Q: The target is bacterial ferrous iron transport protein A: MLTSCLIKIRARSVISGPQKTLADLSEIVVAKVLTVLGDDPVSERLREMGFTPNTTVYFERQAPFGGPIIVSLRNYQLSLRPPEARRIIIEGLSGA

The starting minibinder is: GKKKEKTIQIGDDKYIVYEFDDDDDDGASIYRFIIYTKNNPRIIYVLAESEEDALEMILEIILA

Modelled complex:
Amino acid sequence: MLTSCLIKIRARSVISGPQKTLADLSEIVVAKVLTVLGDDPVSERLREMGFTPNTTVYFERQAPFGGPIIVSLRNYQLSLRPPEARRIIIEGLSGA
Amino acid sequence: GKKKEKTIQIGDDKYIVYEFDDDDDDGASIYRFIIYTKNNPRIIYVLAESEEDALEMILEIILA
């Protein structure tokens, strides 16, 4: 499992493009958090849950039809809906 | 707020136990779900505006 994840991570990190959010994580698989947008209670809660700069996030799955996204970070799994995920700016990991 | 725990039966051998605070946090709350399928529980946290929304989210995930 780990070896397969590492291979996927390396391949995906070669692709660079426009700014992405956590809602795009299914296309990227593994990413690093750049920042969380906004100053309201939702954004503060996201930072408390561990969406801080340089935190690595992993795609687990997404329910169909634009449903909730499950991500892994900091040794736990969190589900959130796409509008909240769009607050989280990410960068795909590169294989430099 | 108070922590509460509820159990919901989904199928013959599948049920959810979840915890939440019963205080009214504006915006979003975190719900901790333990999903029991036989002997391997899976823990998922959910960010949602209400208990009802959190249950809907977890069911969309489990039934998909």
């Amino acid at each position: 499992m780990l070896t397969s994840c590492l291979i996927k991570i390396r391949a995906r990190s070669v692709i660079s493009g426009p700014q992405k959010t956590l809602a795009d994580l299914s296309e990227i698989v593994v990413a690093k958090v750049l920042t969380v947008l906004g100053d309201d209670p939702v954004s503060e809660r996201l930072r408390e849950m561990g969406f801080t700069p340089n935190t690595t996030v992993y795609f687990e799955r997404q329910a169909p039809f634009g449903g909730p996204i499950i991500v892994s970070l900091r040794n736990y799994q969190l589900s959130l809906r796409p509008p909240e995920a769009r607050r989280i700016i990410i960068e795909g990991l590169s294989g430099a | 707020g108070k922590k509460k725990e509820k159990t919901i039966q989904i199928g013959d051998d599948k049920y959810i136990v979840y915890e939440f605070d019963d205080d009214d946090d504006d915006g979003a709350s975190i719900y901790r779900f333990i999903i029991y399928t036989k002997n391997n529980p899976r823990i998922i946290y959910v960010l949602a505006e209400s208990e009802e929304d959190a249950l809907e989210m977890i069911l969309e995930i489990i039934l998909a």

A: All structures and binding effects here are predictions rather than measurements, and may be mistaken.

Q: What do the binder replacements Y45H and I61M do?

A: Strand residue Y45 lies against target Y76 and L78, and helix residue I61 against target P68 and I70. The pair ranks lower than the start. Backbone hydrogen bonds persist and H45 adds target M49, but M61 loses P68. A smaller, more polar ring or poorer helix packing could be responsible.

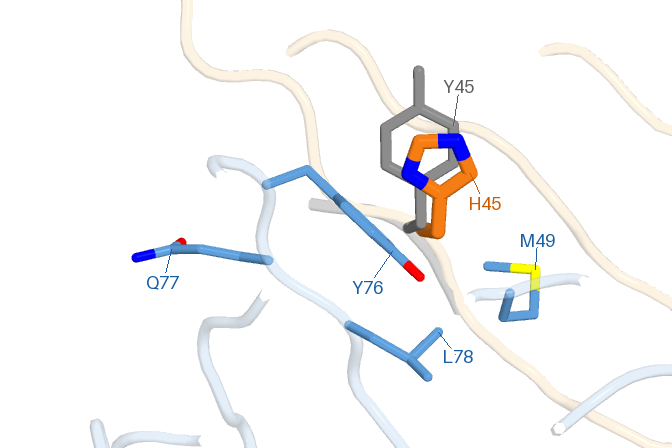
Y45H with target M49, Y76, Q77 and L78; the old side chain is gray, the new orange and the target's residues blue. Throughout, dashed lines are the polar contacts of just the one model drawn; a bond that most other predictions lack is treated as absent in the text.

Q: What about I30L, I43A and E56R?

A: On the strands, I30 contacts target R45 and M49, and I43 grazes target Q77. Helix residue E56 forms a salt bridge with target R81. Computed binding goes down. A43 still grazes Q77, but L30 keeps only M49 and R56 has no lasting contact. Reversing a charge near R81 may contribute.

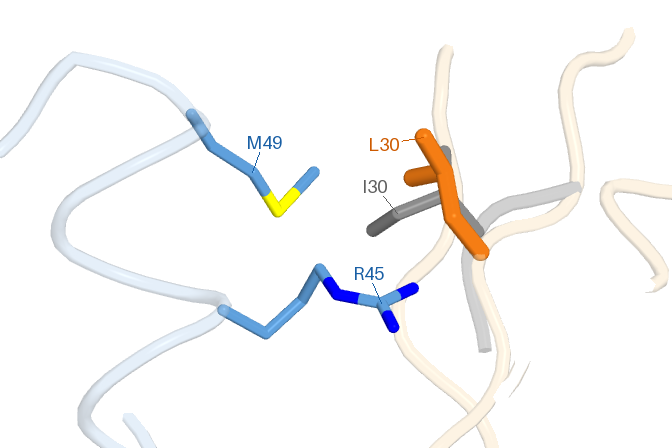
I30L with target R45 and M49.

Q: And D25V, D26M and E60I?

A: In a loop, D25 has no stable partner and D26 brushes target P41. Helix residue E60 meets target P68 and pairs with R81. The rank is about unchanged, so the starting design stays. V25 grazes target R45, M26 is free, and I60 skims target A63 and P68. That salt bridge seems dispensable, unless the loop replacements compensate.

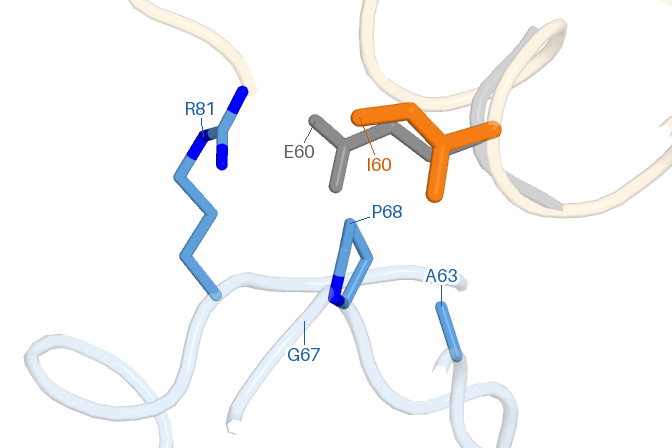
E60I with target A63, G67, P68 and R81.

Q: How do the strand replacements I44T and L47I fare?

A: I44 lightly touches target I70, Q77 and S79, while L47 rests against target L46 and E84. They are predicted to impair binding. T44 gains a hydrogen bond to S79, but I47 trades its packing partners for target L78. Branching nearer the backbone may fit this spot less well.

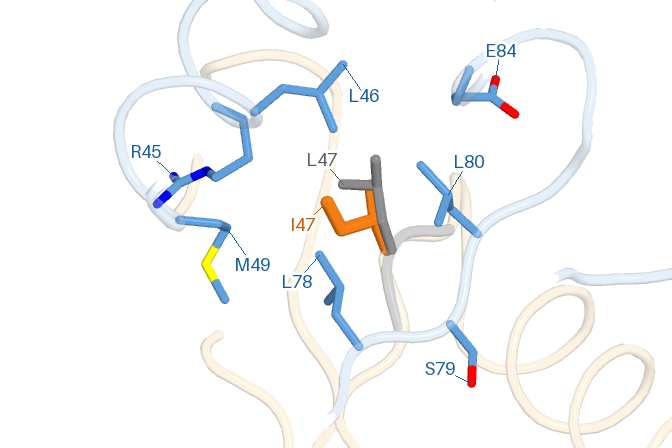
L47I with target R45, L46, M49, L78, S79, L80 and E84.

Q: What happens with R42Q and Y45E?

A: Strand residue R42 hydrogen-bonds to target Q77 near the like-charged target R61, and Y45 covers target Y76 and L78. This trial ranks lower. Q42 keeps the bond without the repulsion, but E45 loses L78. A carboxylate probably suits that hydrophobic patch poorly.

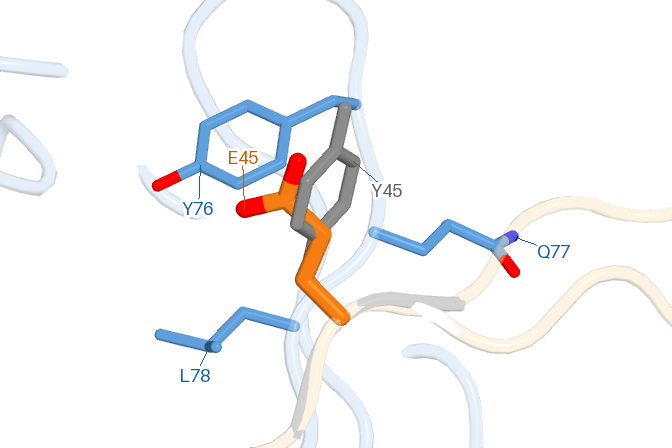
Y45E with target Y76, Q77 and L78.

Q: What about D25W, S29A and V46H?

A: D25 lacks a steady contact; on the strands, S29 brushes target R45, and V46 target L78 and S79. Computed binding drops sharply. No reliable bound arrangement emerges, so the new contacts are unknown. Histidine might disrupt the strand that pairs with the target.

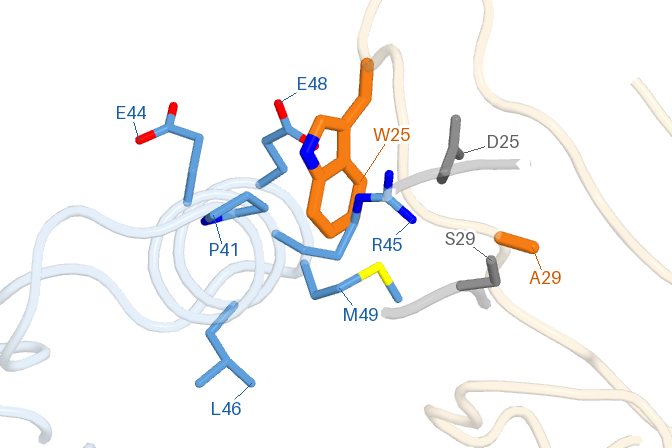
D25W and S29A, laid onto the earlier design's pose, with target P41, E44, R45, L46, E48 and M49.

Q: And D53E, M57L and E60L in the helix?

A: D53 and E60 form salt bridges with target R81, while M57 nestles among target P68, S79, L80 and R81. The variant ranks far lower. Its placement is too uncertain to read contacts from. Losing methionine's flexible reach is one possible cause, though nothing isolates it.

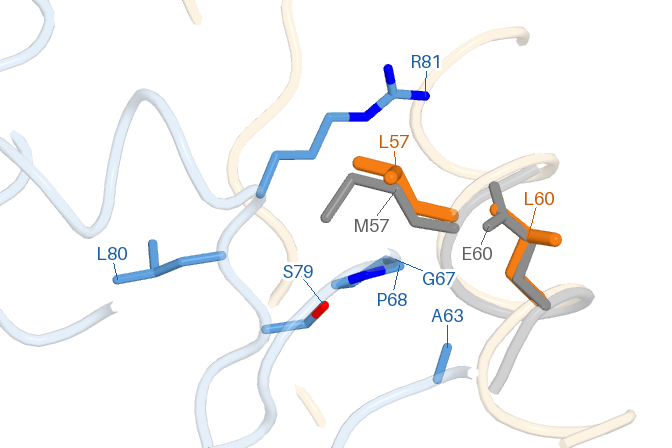
M57L and E60L with target A63, G67, P68, S79, L80 and R81.

Q: What do I44L, D53Q and E60F do?

A: I44 skims the target's strand, and both acids pair with target R81. Computed binding goes down. L44 packs more fully, but Q53 touches R81 without a charge and F60 finds no steady partner. Binder E56 also loses its bridge, so lost charge pairing likely outweighs the added packing.

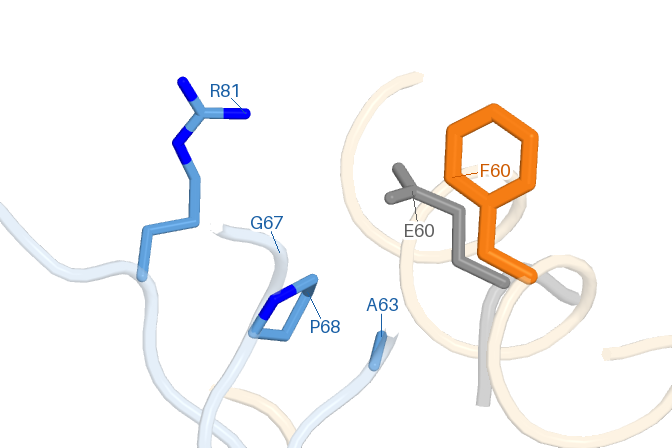
E60F with target A63, G67, P68 and R81.

Q: How about A28R, V46I and E56D?

A: Loop residue A28 touches target V42 and makes a backbone hydrogen bond to target R45. V46 grazes target L78 and S79, and E56 pairs with target R81. The combination is predicted to impair binding. R28 gains a salt bridge to target E84 but loses the backbone bond, and the shorter D56 hardly reaches R81. Either loss may matter, as may the bulk of I46, whose contacts are unchanged.

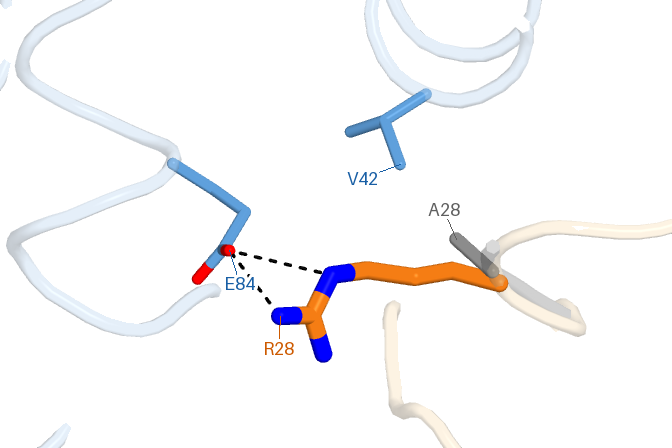
A28R with target V42 and E84.

Q: What comes of E5R and E49Y?

A: Strand residue E5 has no lasting target contact, and loop residue E49 sits near the similarly negative target E84. The pair is predicted to improve binding and becomes the best design so far. R5 remains unengaged, while Y49 lies against target V42 and E84 and hydrogen-bonds to the latter. Exchanging repulsion for contact is the likelier explanation, though R5 could contribute.

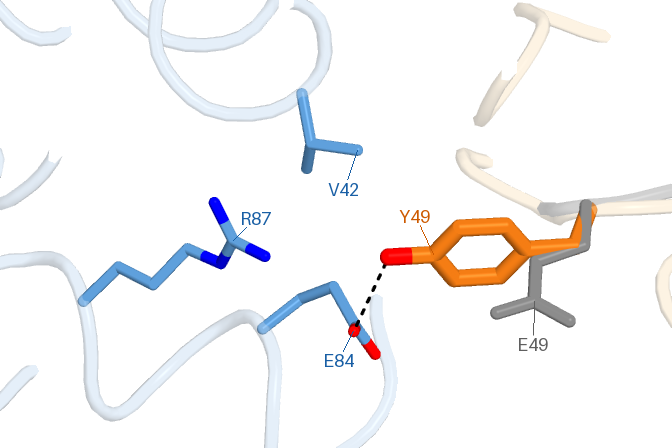
E49Y with target V42, E84 and R87.

Q: From that design, what about Y45F and V46A?

A: Y45 contacts target Y76 and L78, and V46 brushes target L78 and S79. The result ranks lower. Both new residues keep the same partners, so the contacts do not explain it.

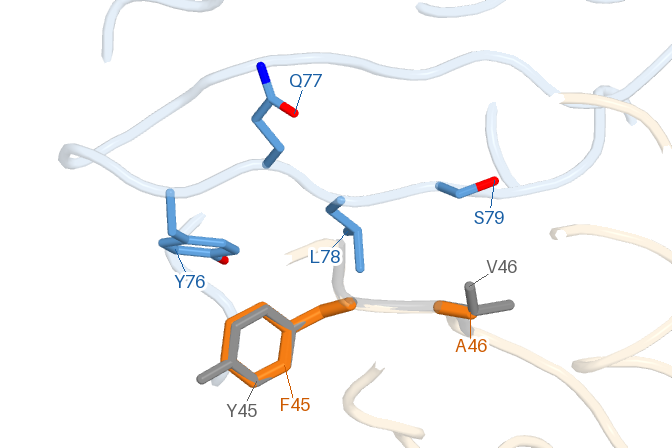
Y45F and V46A with target Y76, Q77, L78 and S79.

Q: And A28Y, V46L and Y49R?

A: A28 now only grazes target V42 and R45, V46 skims the target's strand, and Y49 engages target V42 and E84. Computed binding goes down. Y28 takes over those partners of Y49, R49 has none, and L46 keeps its light contacts. Relocating the tyrosine apparently fails to offset the other replacements.

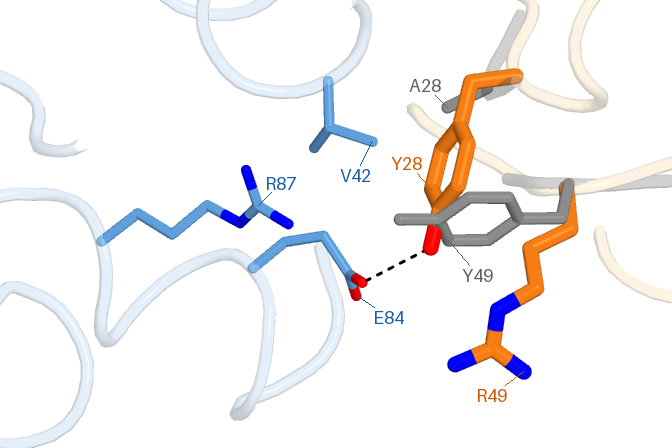
A28Y and Y49R with target V42, E84 and R87.

Q: How do D21I, A28P and D53E fare?

A: Strand residue D21 has no stable target partner, A28 brushes target V42 and R45, and D53 pairs with target R81. This trial ranks higher, and all three replacements join the best design so far. P28 settles against V42 with a backbone hydrogen bond to R45, E53 keeps the bridge, and I21 stays unengaged. Proline may steady the loop, but its share cannot be separated.

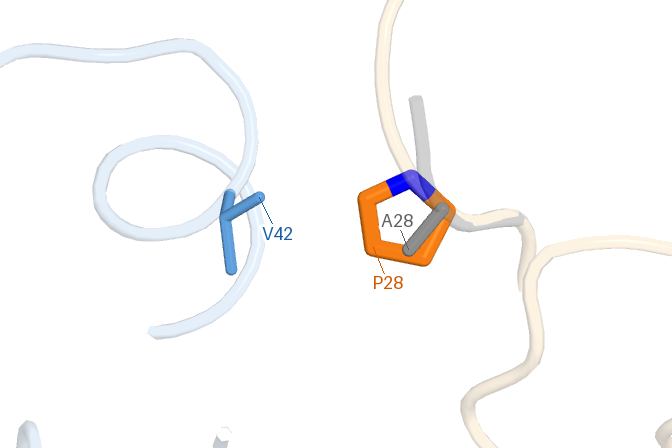
A28P with target V42.

Q: What about D23E and V46I?

A: Loop residue D23 makes no steady target contact, and V46 lightly touches target L78 and S79. They are predicted to impair binding. The contacts are unchanged and offer no explanation. Every variant replacing V46 ranks lower, hinting that valine's size matters, although it is never replaced alone.

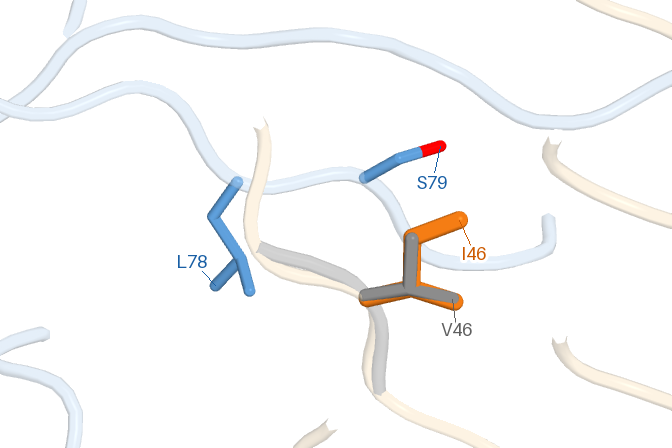
V46I with target L78 and S79.

Q: What happens with S29W, E53Y and A64Y?

A: S29 grazes target R45, E53 pairs with target R81, and the terminal A64 brushes target R61 and P64. Computed binding goes down steeply. W29 has no stable partner, Y53 exchanges the salt bridge for a hydrogen bond and packing, and Y64 rests on P64. Binder L47 and Y49 lose their hydrogen bonds to target S79 and E84, respectively, suggesting that the bulky rings shift the interface.

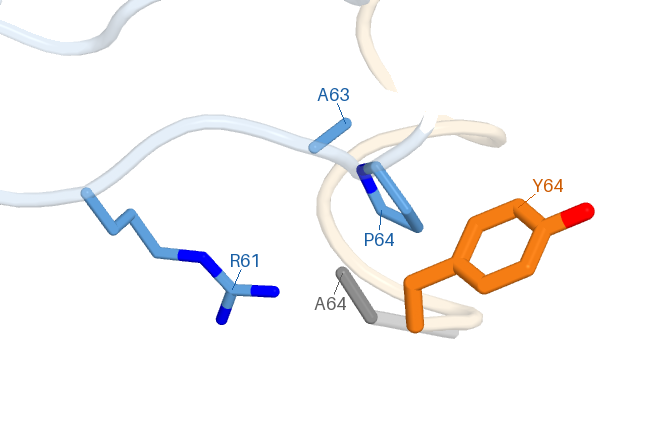
A64Y with target R61, A63 and P64.

Q: And I44L with A64N?

A: I44 skims target I70, Q77 and S79, and A64 target R61 and P64. Computed binding holds about level, so neither is kept. L44 sits against target Q77, L78 and S79, and N64 against P64. Closer packing here seems to add little.

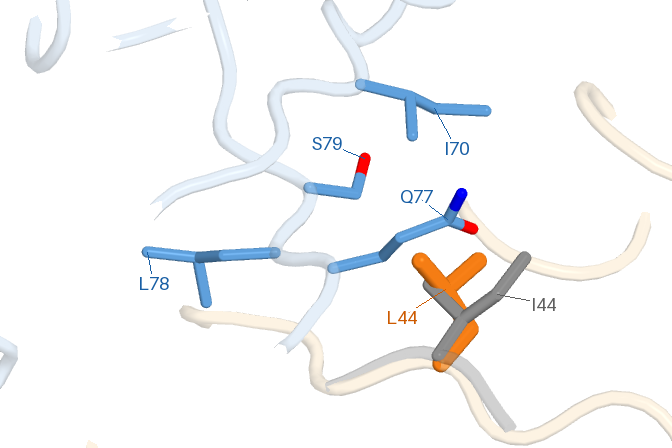
I44L with target I70, Q77, L78 and S79.

Q: Which design is best overall?

A: The one carrying E5R, D21I, A28P, E49Y and D53E ranks far higher than the start, with a confidently predicted interface: GKKKRKTIQIGDDKYIVYEFIDDDDDGPSIYRFIIYTKNNPRIIYVLAYSEEEALEMILEIILA

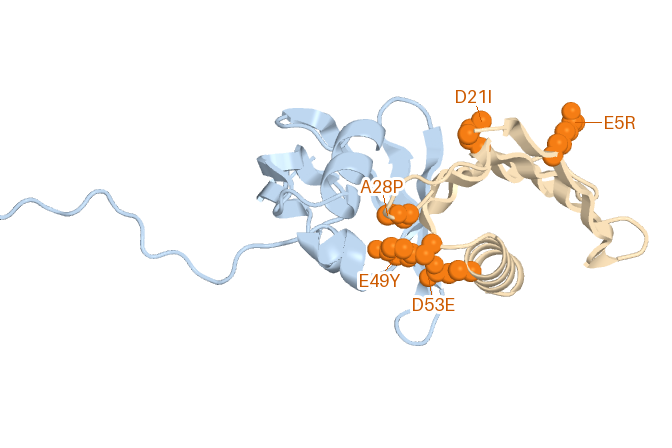
The final complex, with the target pale blue, the binder pale orange and side chains differing from the start as orange spheres.

Q: What does this target want from a binder?

A: The predictions favor a binder strand whose backbone pairs with target Q77 and S79. It carries tyrosine at 45 against target Y76 and L78, valine at 46, and leucine at 47 against target L46, L80 and E84.

Nearby, they favor P28 and Y49 on target V42, with the tyrosine hydrogen-bonding to E84. Hydrophobic I30 covers target R45 and M49, and in the final model binder D25 also forms a salt bridge with R45. On the helix, acids at 53, 56 and 60 surround target R81, with 60 seemingly the most expendable. M57 packs against target P68 and L80, and I61 against target I70.

Because the replacements come in groups, individual preferences remain inferences. Still, the predictions argue against an acid at binder position 45 or 49, replacing V46, stripping the acids around target R81, and adding bulk at the cost of strand pairing.